# Substitutions in a minibinder against a Methanobrevibacter adhesin-like protein

The target is an adhesin-like protein from Methanobrevibacter, possibly a single domain of it.

Target sequence: MLYYRGAGWADWDLDNFGSRISYIDDFPFNILKALLSYFETGDEQSVEFNAEGWFYTFKFSSDVRVGERVIYESTIDFANDFICEIEERMGLWAFFPSRRTSDEDYYELVDLIVKIRTELLDKDLINKWIDIISQS

Starting binder sequence: MSEEEVEELIAEIRETLKRERKVFAERIDEYLKGYPEDKREAVKSEFRERFKKLEKRDIKIVKEAAKKQ

In silico complex, binder last:
């Protein structure tokens, strides 16, 4: 889903969407904050990217869209796949934004990931418990 | 759902969250490998408080849903 190119660039590499990511954007923190806010509120979230020559916007609701294109049918599935990619190279992604240079930035990445994984777990467990009650 | 069946489900919720709490604590230790111990403990402490709130909320939801049965 992600490819690190170097020199302040990365790429979205999805089957149905590809674009570049500039280190002037607060990636991946912008995505993680939007995901957390969506899971906590249920309200649609938007993340704009400045690809240094054009803009594109991710929208998070029940699905994930860029413009009118659905790139993921499930925001839950996107969050799981995205977190797995970020976790593989946390030392890289914590410092991808040009303005992020300190241990505090790494701690913020850890905090966001843990909070989102907690929300994902809670959604799975609540559905499980309610299903058990409904079937009795 | 009988009161006994509800209490058994609540016990299962508590046990499940206890196991998941341990998994998350280990994950935090891995993320913060090589970082100061006081920072690792601070992050784990905040996470434990979040998990306590989840447990209370899940038990409340189950009790309320069982009453509608």
């Amino acid at each position: 889903m992600l490819y690190y190119r170097g020199a302040g660039w990365a790429d979205w590499d999805l089957d149905n969407f590809g674009s570049r990511i500039s280190y002037i954007d607060d990636f991946p923190f912008n995505i993680l904050k939007a995901l957390l806010s969506y899971f906590e509120t249920g309200d649609e979230q938007s993340v704009e990217f400045n690809a240094e020559g054009w803009f594109y916007t991710f929208k998070f609701s029940s699905d994930v869209r860029v413009g009118e294109r659905v790139i993921y049918e499930s925001t839950i599935d996107f969050a799981n796949d995205f977190i797995c990619e970020i976790e593989e190279r946390m030392g890289l992604w914590a410092f991808f934004p040009s303005r992020r240079t300190s241990d505090e930035d790494y701690y913020e990445l850890v905090d966001l990931i843990v909070k989102i994984r907690t929300e994902l777990l809670d959604k799975d467990l609540i559905n499980k418990w309610i299903d058990i009650i409904s079937q009795s | 759902m009988s009161e006994e069946e509800v209490e058994e489900l609540i016990a299962e919720i508590r046990e499940t969250l206890k196991r998941e709490r341990k998994v998350f604590a280990e994950r935090i230790d891995e993320y913060l490998k090589g970082y100061p111990e006081d920072k690792r403990e601070a992050v784990k402490s905040e996470f434990r408080e979040r998990f306590k709130k989840l447990e209370k909320r899940d038990i409340k939801i189950v009790k309320e849903a069982a009453k509608k049965q």

All structures and effects described here are computational predictions, and none has been confirmed by experiment.

Variant 1. In the binder's second helix, leucine 54 is changed to phenylalanine and valine 62 to glutamate. Leu54 rests against target Asp122, and Val62 against target Trp129 and Ile133. Computed binding goes down sharply, and the starting sequence remains the parent. The variant cannot be placed reliably on the target, so its contacts are unknown. A charge on the nonpolar Trp129 and Ile133 surface is a plausible cause, although the bulkier residue 54 may contribute.

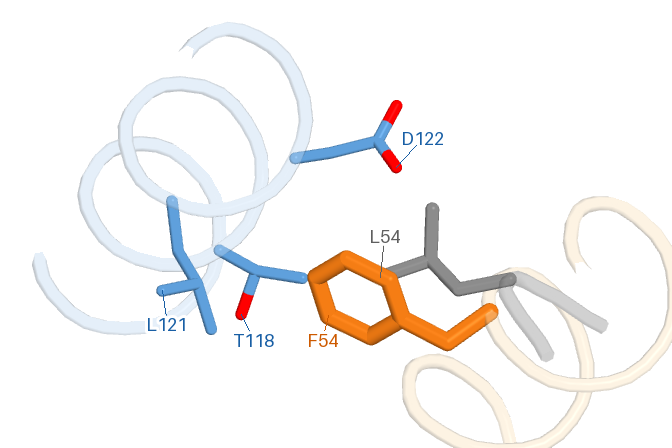
Leucine 54 to phenylalanine, overlaid on the parent pose near Thr118, Leu121 and Asp122, with the old side chain gray, the new one orange and target residues blue. The close-ups each come from a single predicted structure, whose polar contacts are dashed; the discussion ignores those that don't recur across predictions.

Variant 2. Binder tyrosine 35 and aspartate 58 both become leucine. Tyr35, in the loop between the helices, lies on target Asp103, Tyr106 and Tyr107, while Asp58 touches target Ile126 and sits near the like-charged Asp122. The pair is discarded because computed binding goes down steeply. Leu35 keeps only the two tyrosines, and Leu58 meets target Leu125, Ile126 and Trp129. Binder Leu9 and Thr16 lose hydrophobic contacts, suggesting that the first helix is displaced.

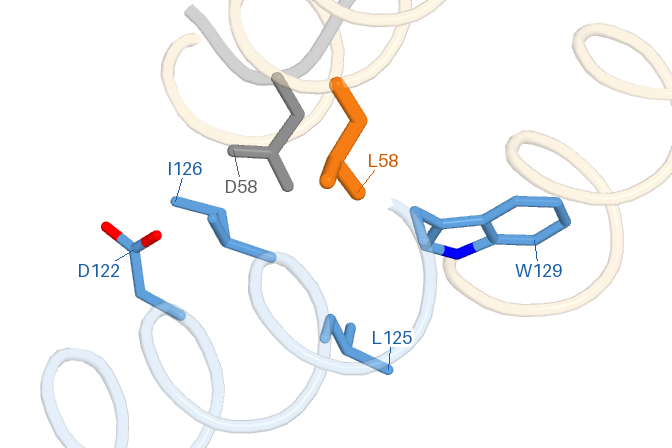
Aspartate 58 to leucine, with target Asp122, Leu125, Ile126 and Trp129.

Variant 3. The substitutions are isoleucine 13 to valine in the first helix and arginine 57 to lysine in the second. Ile13 contacts target Trp129, and Arg57 forms a salt bridge with target Asp122. Computed binding goes up, and this variant becomes the parent sequence. Both interactions persist, and binder Leu17 now reaches target Leu125. The smaller valine may let the helix settle closer, but the two effects cannot be separated.

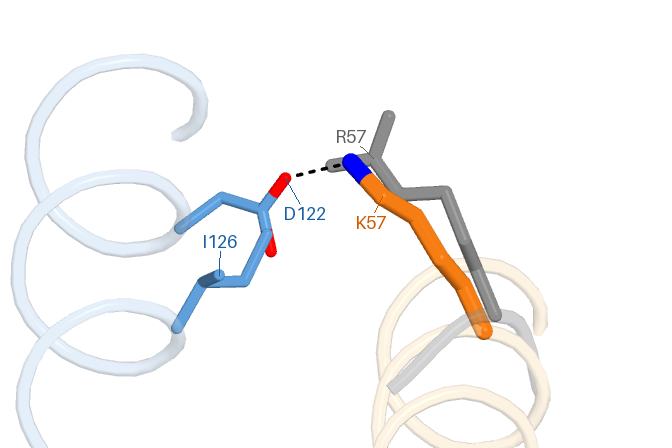
Arginine 57 to lysine, with target Asp122 and Ile126.

Variant 4. Glutamate 12 is replaced by arginine and arginine 50 by leucine. In the parent, Glu12 pairs with target Lys128 and touches Trp129, while Arg50 lies against target Thr118 and the like-charged Lys115. With computed binding essentially unchanged, the parent sequence stays. Arg12 only grazes target Trp129 and Ile132, and Leu50 hardly reaches its former neighbors. Relief of one repulsion may offset the lost salt bridge, or both positions may matter little.

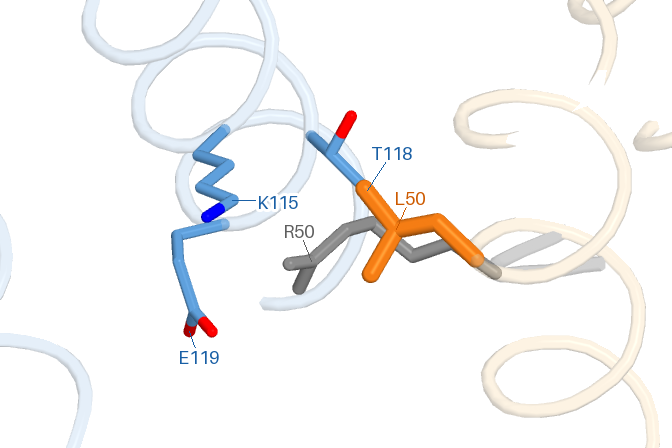
Arginine 50 to leucine, with target Lys115, Thr118 and Glu119.

Variant 5. This variant combines phenylalanine 24 to aspartate with valine 62 to glutamate. Phe24, in the first helix, covers target Arg117, Thr118 and Leu121, and Val62 contacts target Trp129 and Ile133. Computed binding goes down by a large margin, so neither is kept. No dependable pose emerges. Both substitutions put a charge where nonpolar packing was, and the similar result in variant 1 casts suspicion on Glu62 without clearing Asp24.

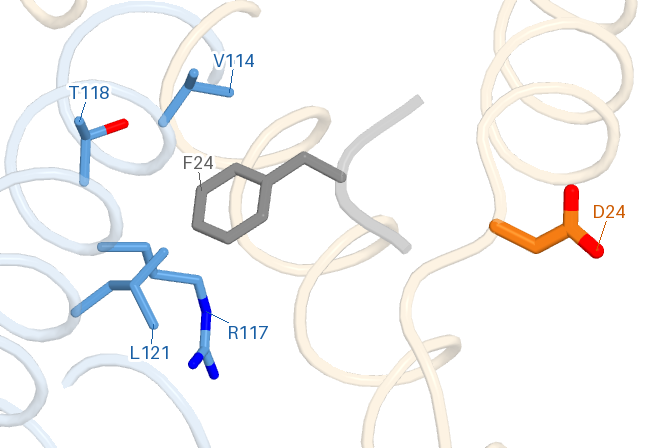
Phenylalanine 24 to aspartate, overlaid on the parent pose near target Val114, Arg117, Thr118 and Leu121.

Variant 6. Arginine 27 becomes histidine, and alanine 66 becomes methionine. Arg27 lies against target Arg117 despite their shared charge, and Ala66, near the binder's C-terminus, just brushes target Ile133. The parent sequence is retained, as computed binding goes down. His27 makes only slight contact with Arg117, and Met66 finds no stable partner. Binder Tyr31 gains a hydrogen bond to Arg117, but Arg50 and Phe51 leave target Thr118 and Val62 leaves Trp129. Looser packing along the second helix may outweigh any relief of repulsion.

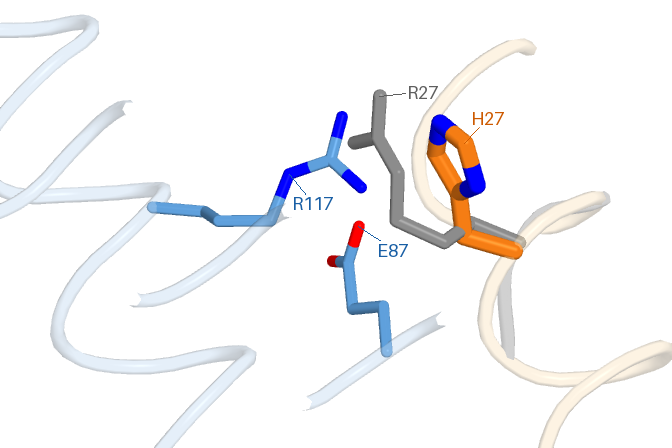
Arginine 27 to histidine, with target Glu87 and Arg117.

Variant 7. Leucine 9 is changed to isoleucine and tyrosine 35 to glutamate. Leu9, early in the first helix, contacts target Trp129, Ile132 and Ile133, and Tyr35 contacts target Asp103, Tyr106 and Tyr107. Computed binding holds about level, and the parent is unchanged. Ile9 retains only Ile132. Glu35 touches and hydrogen-bonds to Tyr107, and binder Lys39 gains a salt bridge with target Glu104. These polar interactions may compensate for lost packing, which includes that of binder Leu32 on Tyr106.

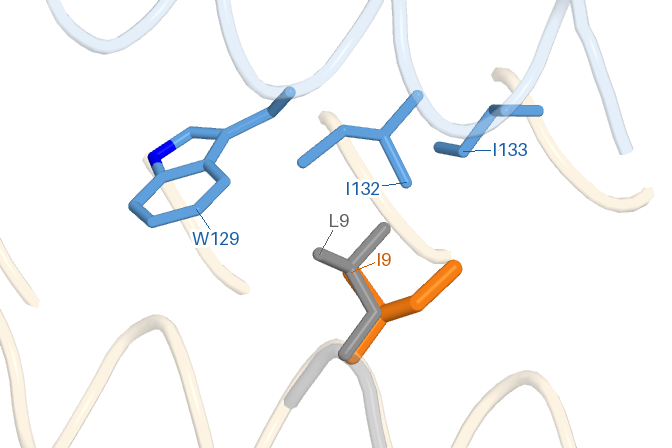
Leucine 9 to isoleucine, with target Trp129, Ile132 and Ile133.

Variant 8. Here leucine 9 becomes tyrosine and tyrosine 31 becomes tryptophan. Leu9 sits on target Trp129, Ile132 and Ile133. Tyr31, late in the first helix, lies among target Glu87, Met90, Val110, Ile113 and Val114, with a hydrogen bond to Glu87 and a backbone-mediated one to Tyr106. Computed binding goes down markedly, and the variant is set aside. Trp31 loses the Glu87 hydrogen bond and the Val114 contact, while Tyr9 leaves Trp129 and hydrogen-bonds to target Ser136. Binder Phe24 also loses target Thr118 and Leu121, so the larger rings probably disturb the seating of this helix.

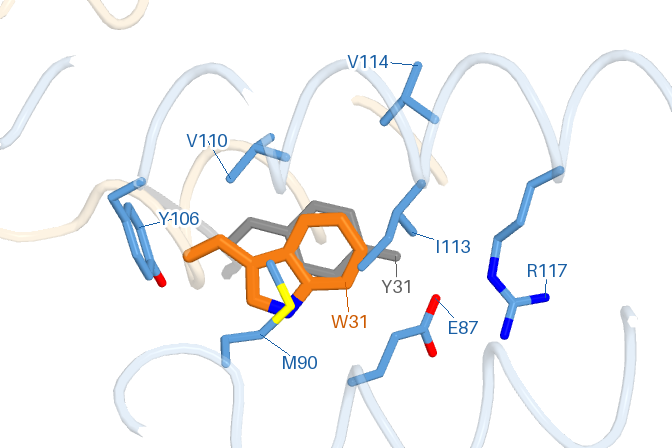
Tyrosine 31 to tryptophan, with target Glu87, Met90, Tyr106, Val110, Ile113, Val114 and Arg117.

Variant 9. Two second-helix positions change, valine 43 to phenylalanine and aspartate 58 to histidine. Val43 has no consistent target contact. In the current parent, Asp58 touches and hydrogen-bonds to target Trp129 but lies near the like-charged Asp122. Computed binding goes up, and both substitutions enter the parent sequence. Phe43 reaches target Tyr107, Val110 and Asp111. His58 hydrogen-bonds to Asp122 and Trp129 while also packing against Leu125 and Ile126. Turning a repulsion into a hydrogen bond and adding ring contacts likely outweighs the packing lost at target Val114 and Thr118.

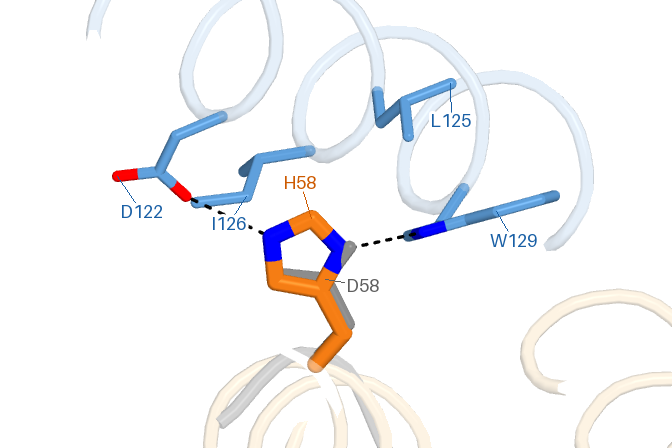
Aspartate 58 to histidine, with target Asp122, Leu125, Ile126 and Trp129.

Variant 10. Leucine 9 to isoleucine is paired with phenylalanine 24 to tyrosine. Leu9 touches target Trp129, Ile132 and Ile133, and Phe24 touches target Arg117, Thr118 and Leu121. No clear change in computed binding follows, so the parent stands. Ile9 again keeps only Ile132. Tyr24 gives up Thr118 but holds the other two residues and hydrogen-bonds to the Arg117 backbone. The site appears to accept a hydroxyl when the aromatic ring is preserved.

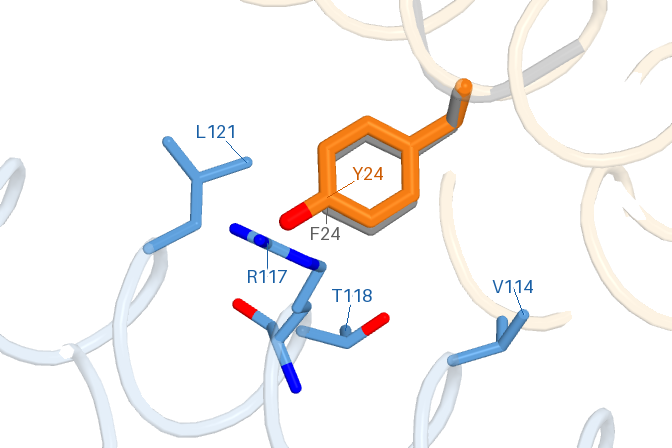
Phenylalanine 24 to tyrosine, with target Val114, Arg117, Thr118 and Leu121.

Variant 11. In the first helix, glutamate 12 becomes threonine and glutamate 20 becomes aspartate. Glu12 rests on target Trp129, and Glu20 on target Leu121. Computed binding stays where it was, and neither substitution is adopted. Both shorter side chains keep these contacts, suggesting that neither site needs the full length of glutamate.

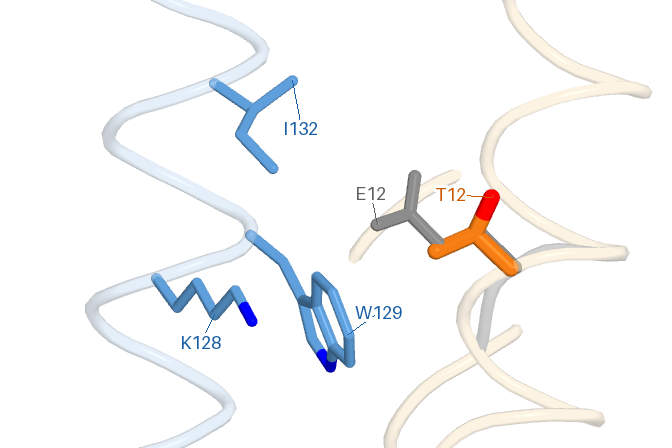
Glutamate 12 to threonine, with target Lys128, Trp129 and Ile132.

Variant 12. Leucine 9 is changed to isoleucine and lysine 57 to tyrosine. Leu9 contacts target Trp129, Ile132 and Ile133, while Lys57 makes the salt bridge to target Asp122. The variant matches the parent in computed binding and does not replace it. Ile9 touches Ile132 alone, and Tyr57 trades the salt bridge for packing on target Ile126. The charge pair thus seems dispensable, perhaps because binder His58 also engages Asp122.

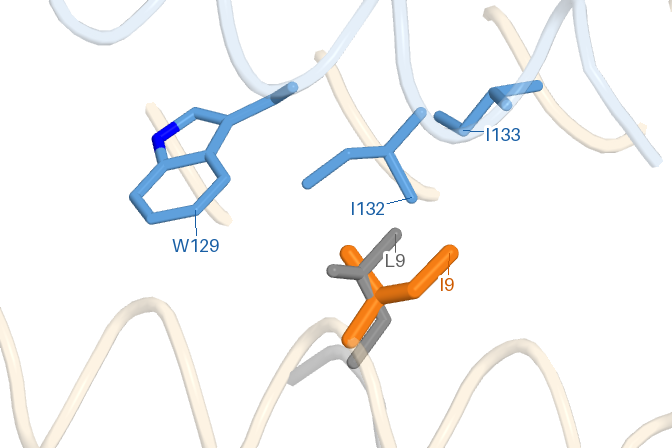
Leucine 9 to isoleucine, with target Trp129, Ile132 and Ile133.

Variant 13. Lysine 57 returns to arginine, and isoleucine 61, one helical turn away, becomes leucine. Lys57 pairs with target Asp122, and Ile61 contacts target Ile126. Computed binding is little affected, leaving the parent in place. Arg57 keeps the salt bridge and Leu61 adds target Ile130, while binder His58 loses its packing on Asp122. The two basic residues appear interchangeable here, which hints that Val13 matters more in variant 3.

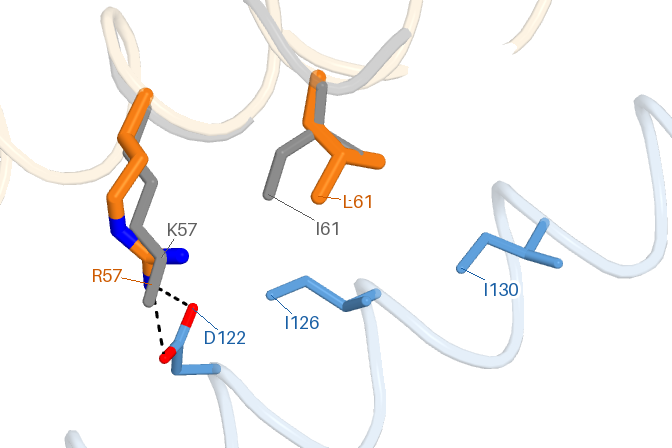
Isoleucine 61 to leucine and lysine 57 to arginine, with target Asp122, Ile126 and Ile130.

Variant 14. The substitutions are glutamate 12 to glutamine and phenylalanine 43 to tyrosine. Glu12 touches target Trp129, and Phe43 lies on target Tyr107, Val110 and Asp111. Again the parent is kept, with computed binding about the same. Gln12 stays on Trp129, while Tyr43 hydrogen-bonds to Asp111 and exchanges Tyr107 and Val110 for Val114. Binder Arg50 gains a salt bridge to Asp111, but Phe24 loses target Leu121. The gains and losses may cancel.

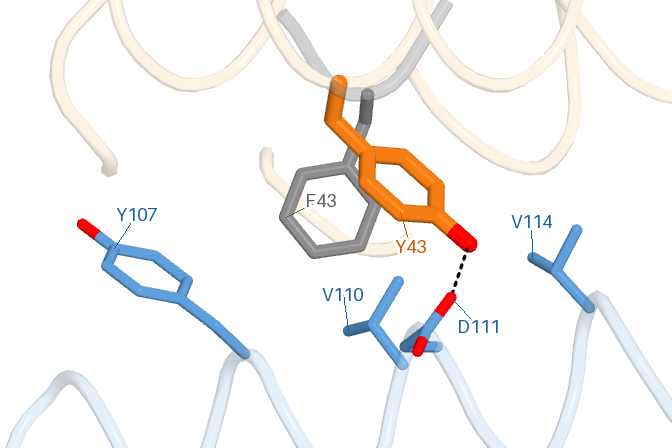
Phenylalanine 43 to tyrosine, with target Tyr107, Val110, Asp111 and Val114.

Variant 15. Phenylalanine 43 reverts to valine, and alanine 65 also becomes valine. Phe43 contacts target Tyr107, Val110 and Asp111, and Ala65, late in the second helix, contacts target Ile133. Computed binding shows no real shift, and the parent carries on. Val43 has no lasting target contact, while Val65 remains on Ile133. This points toward His58 as the main source of the gain in variant 9, although Val65 could be masking a loss.

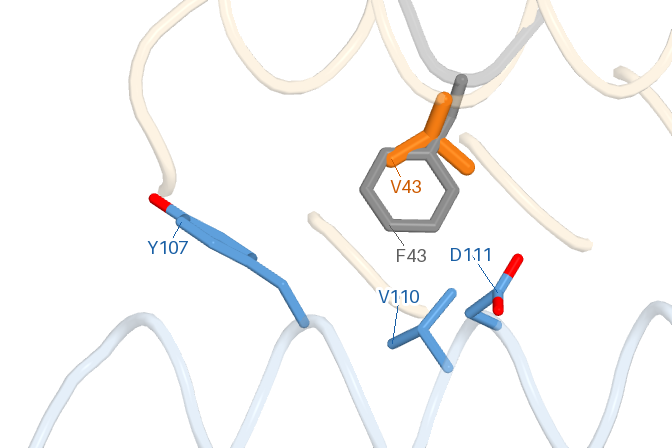
Phenylalanine 43 to valine, with target Tyr107, Val110 and Asp111.

Variant 16. Tyrosine 35 is replaced by phenylalanine and leucine 54 by histidine. Tyr35 lies on target Asp103, Tyr106 and Tyr107, and Leu54 on target Asp122. The result is comparable computed binding, so the parent is retained. Phe35 preserves its contacts, suggesting that the hydroxyl is unnecessary. His54 hydrogen-bonds to Asp122 and reaches target Thr118, gains that may be offset as binder Leu17 loses target Leu125 and Phe24 loses Leu121.

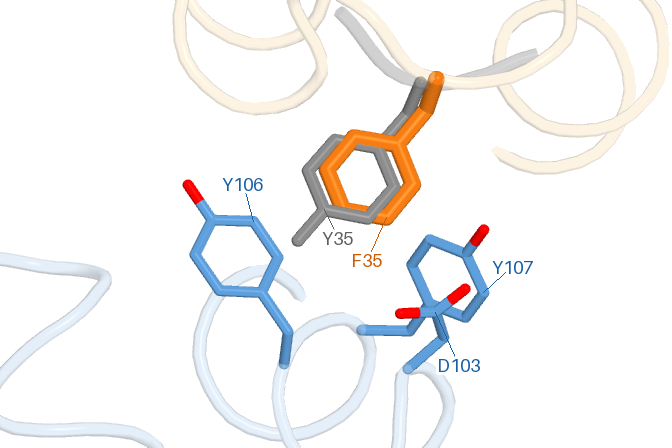
Tyrosine 35 to phenylalanine, with target Asp103, Tyr106 and Tyr107.

Variant 17. In the second helix, phenylalanine 51 becomes leucine and valine 62 becomes threonine. Phe51 contacts target Leu121, and Val62 contacts target Trp129 and Ile133. Computed binding goes down, and the variant is dropped. Leu51 only skims Leu121, Thr62 makes no steady contact, and binder Leu9 loses Trp129 and Ile133. Threonine is close to valine in size, so its polarity may loosen this hydrophobic cluster, though the loss of the Phe51 ring could also contribute.

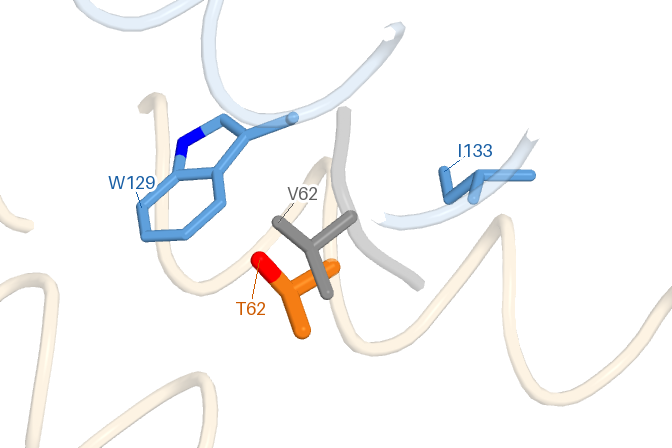
Valine 62 to threonine, with target Trp129 and Ile133.

The best design overall is variant 9, which carries isoleucine 13 to valine, valine 43 to phenylalanine, arginine 57 to lysine and aspartate 58 to histidine. Its computed binding is far above that of the starting sequence, and its interface is predicted with confidence.

Final binder sequence: MSEEEVEELIAEVRETLKRERKVFAERIDEYLKGYPEDKREAFKSEFRERFKKLEKKHIKIVKEAAKKQ

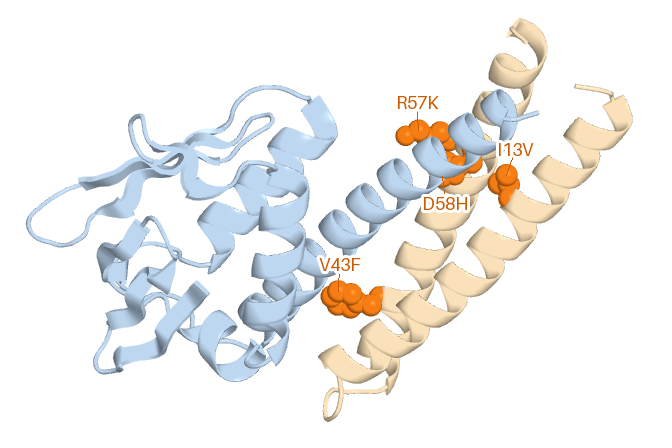
The final complex, with the target pale blue, the binder pale orange and side chains that differ from the start shown as orange spheres.

The predictions favor two binder helices covering a largely nonpolar stretch of the target's helical surface. At one end, target Trp129, Ile132 and Ile133 suit aliphatic side chains such as binder Leu9, Val13 and Val62. In the middle, target Leu121 is covered by Phe24 and Phe51, with tyrosine also tolerated at 24. At the other end, Tyr31 combines packing on target Met90, Val110, Ile113 and Val114 with a hydrogen bond to Glu87. Beside target Asp122, histidine is favored at binder position 58, probably because it can both hydrogen-bond and pack. Binder positions 12, 20, 43 and 57 appear more permissive, and extra polar contacts do not reliably raise computed binding.

Because every substitution comes with a partner, what to avoid is inferred from pairs. The most consistent warning is against a polar or charged residue at binder position 62. The predictions also disfavor aspartate at 24 in that company, larger rings at 9 and 31 together, leucine at both 35 and 58, and histidine at 27 with methionine at 66.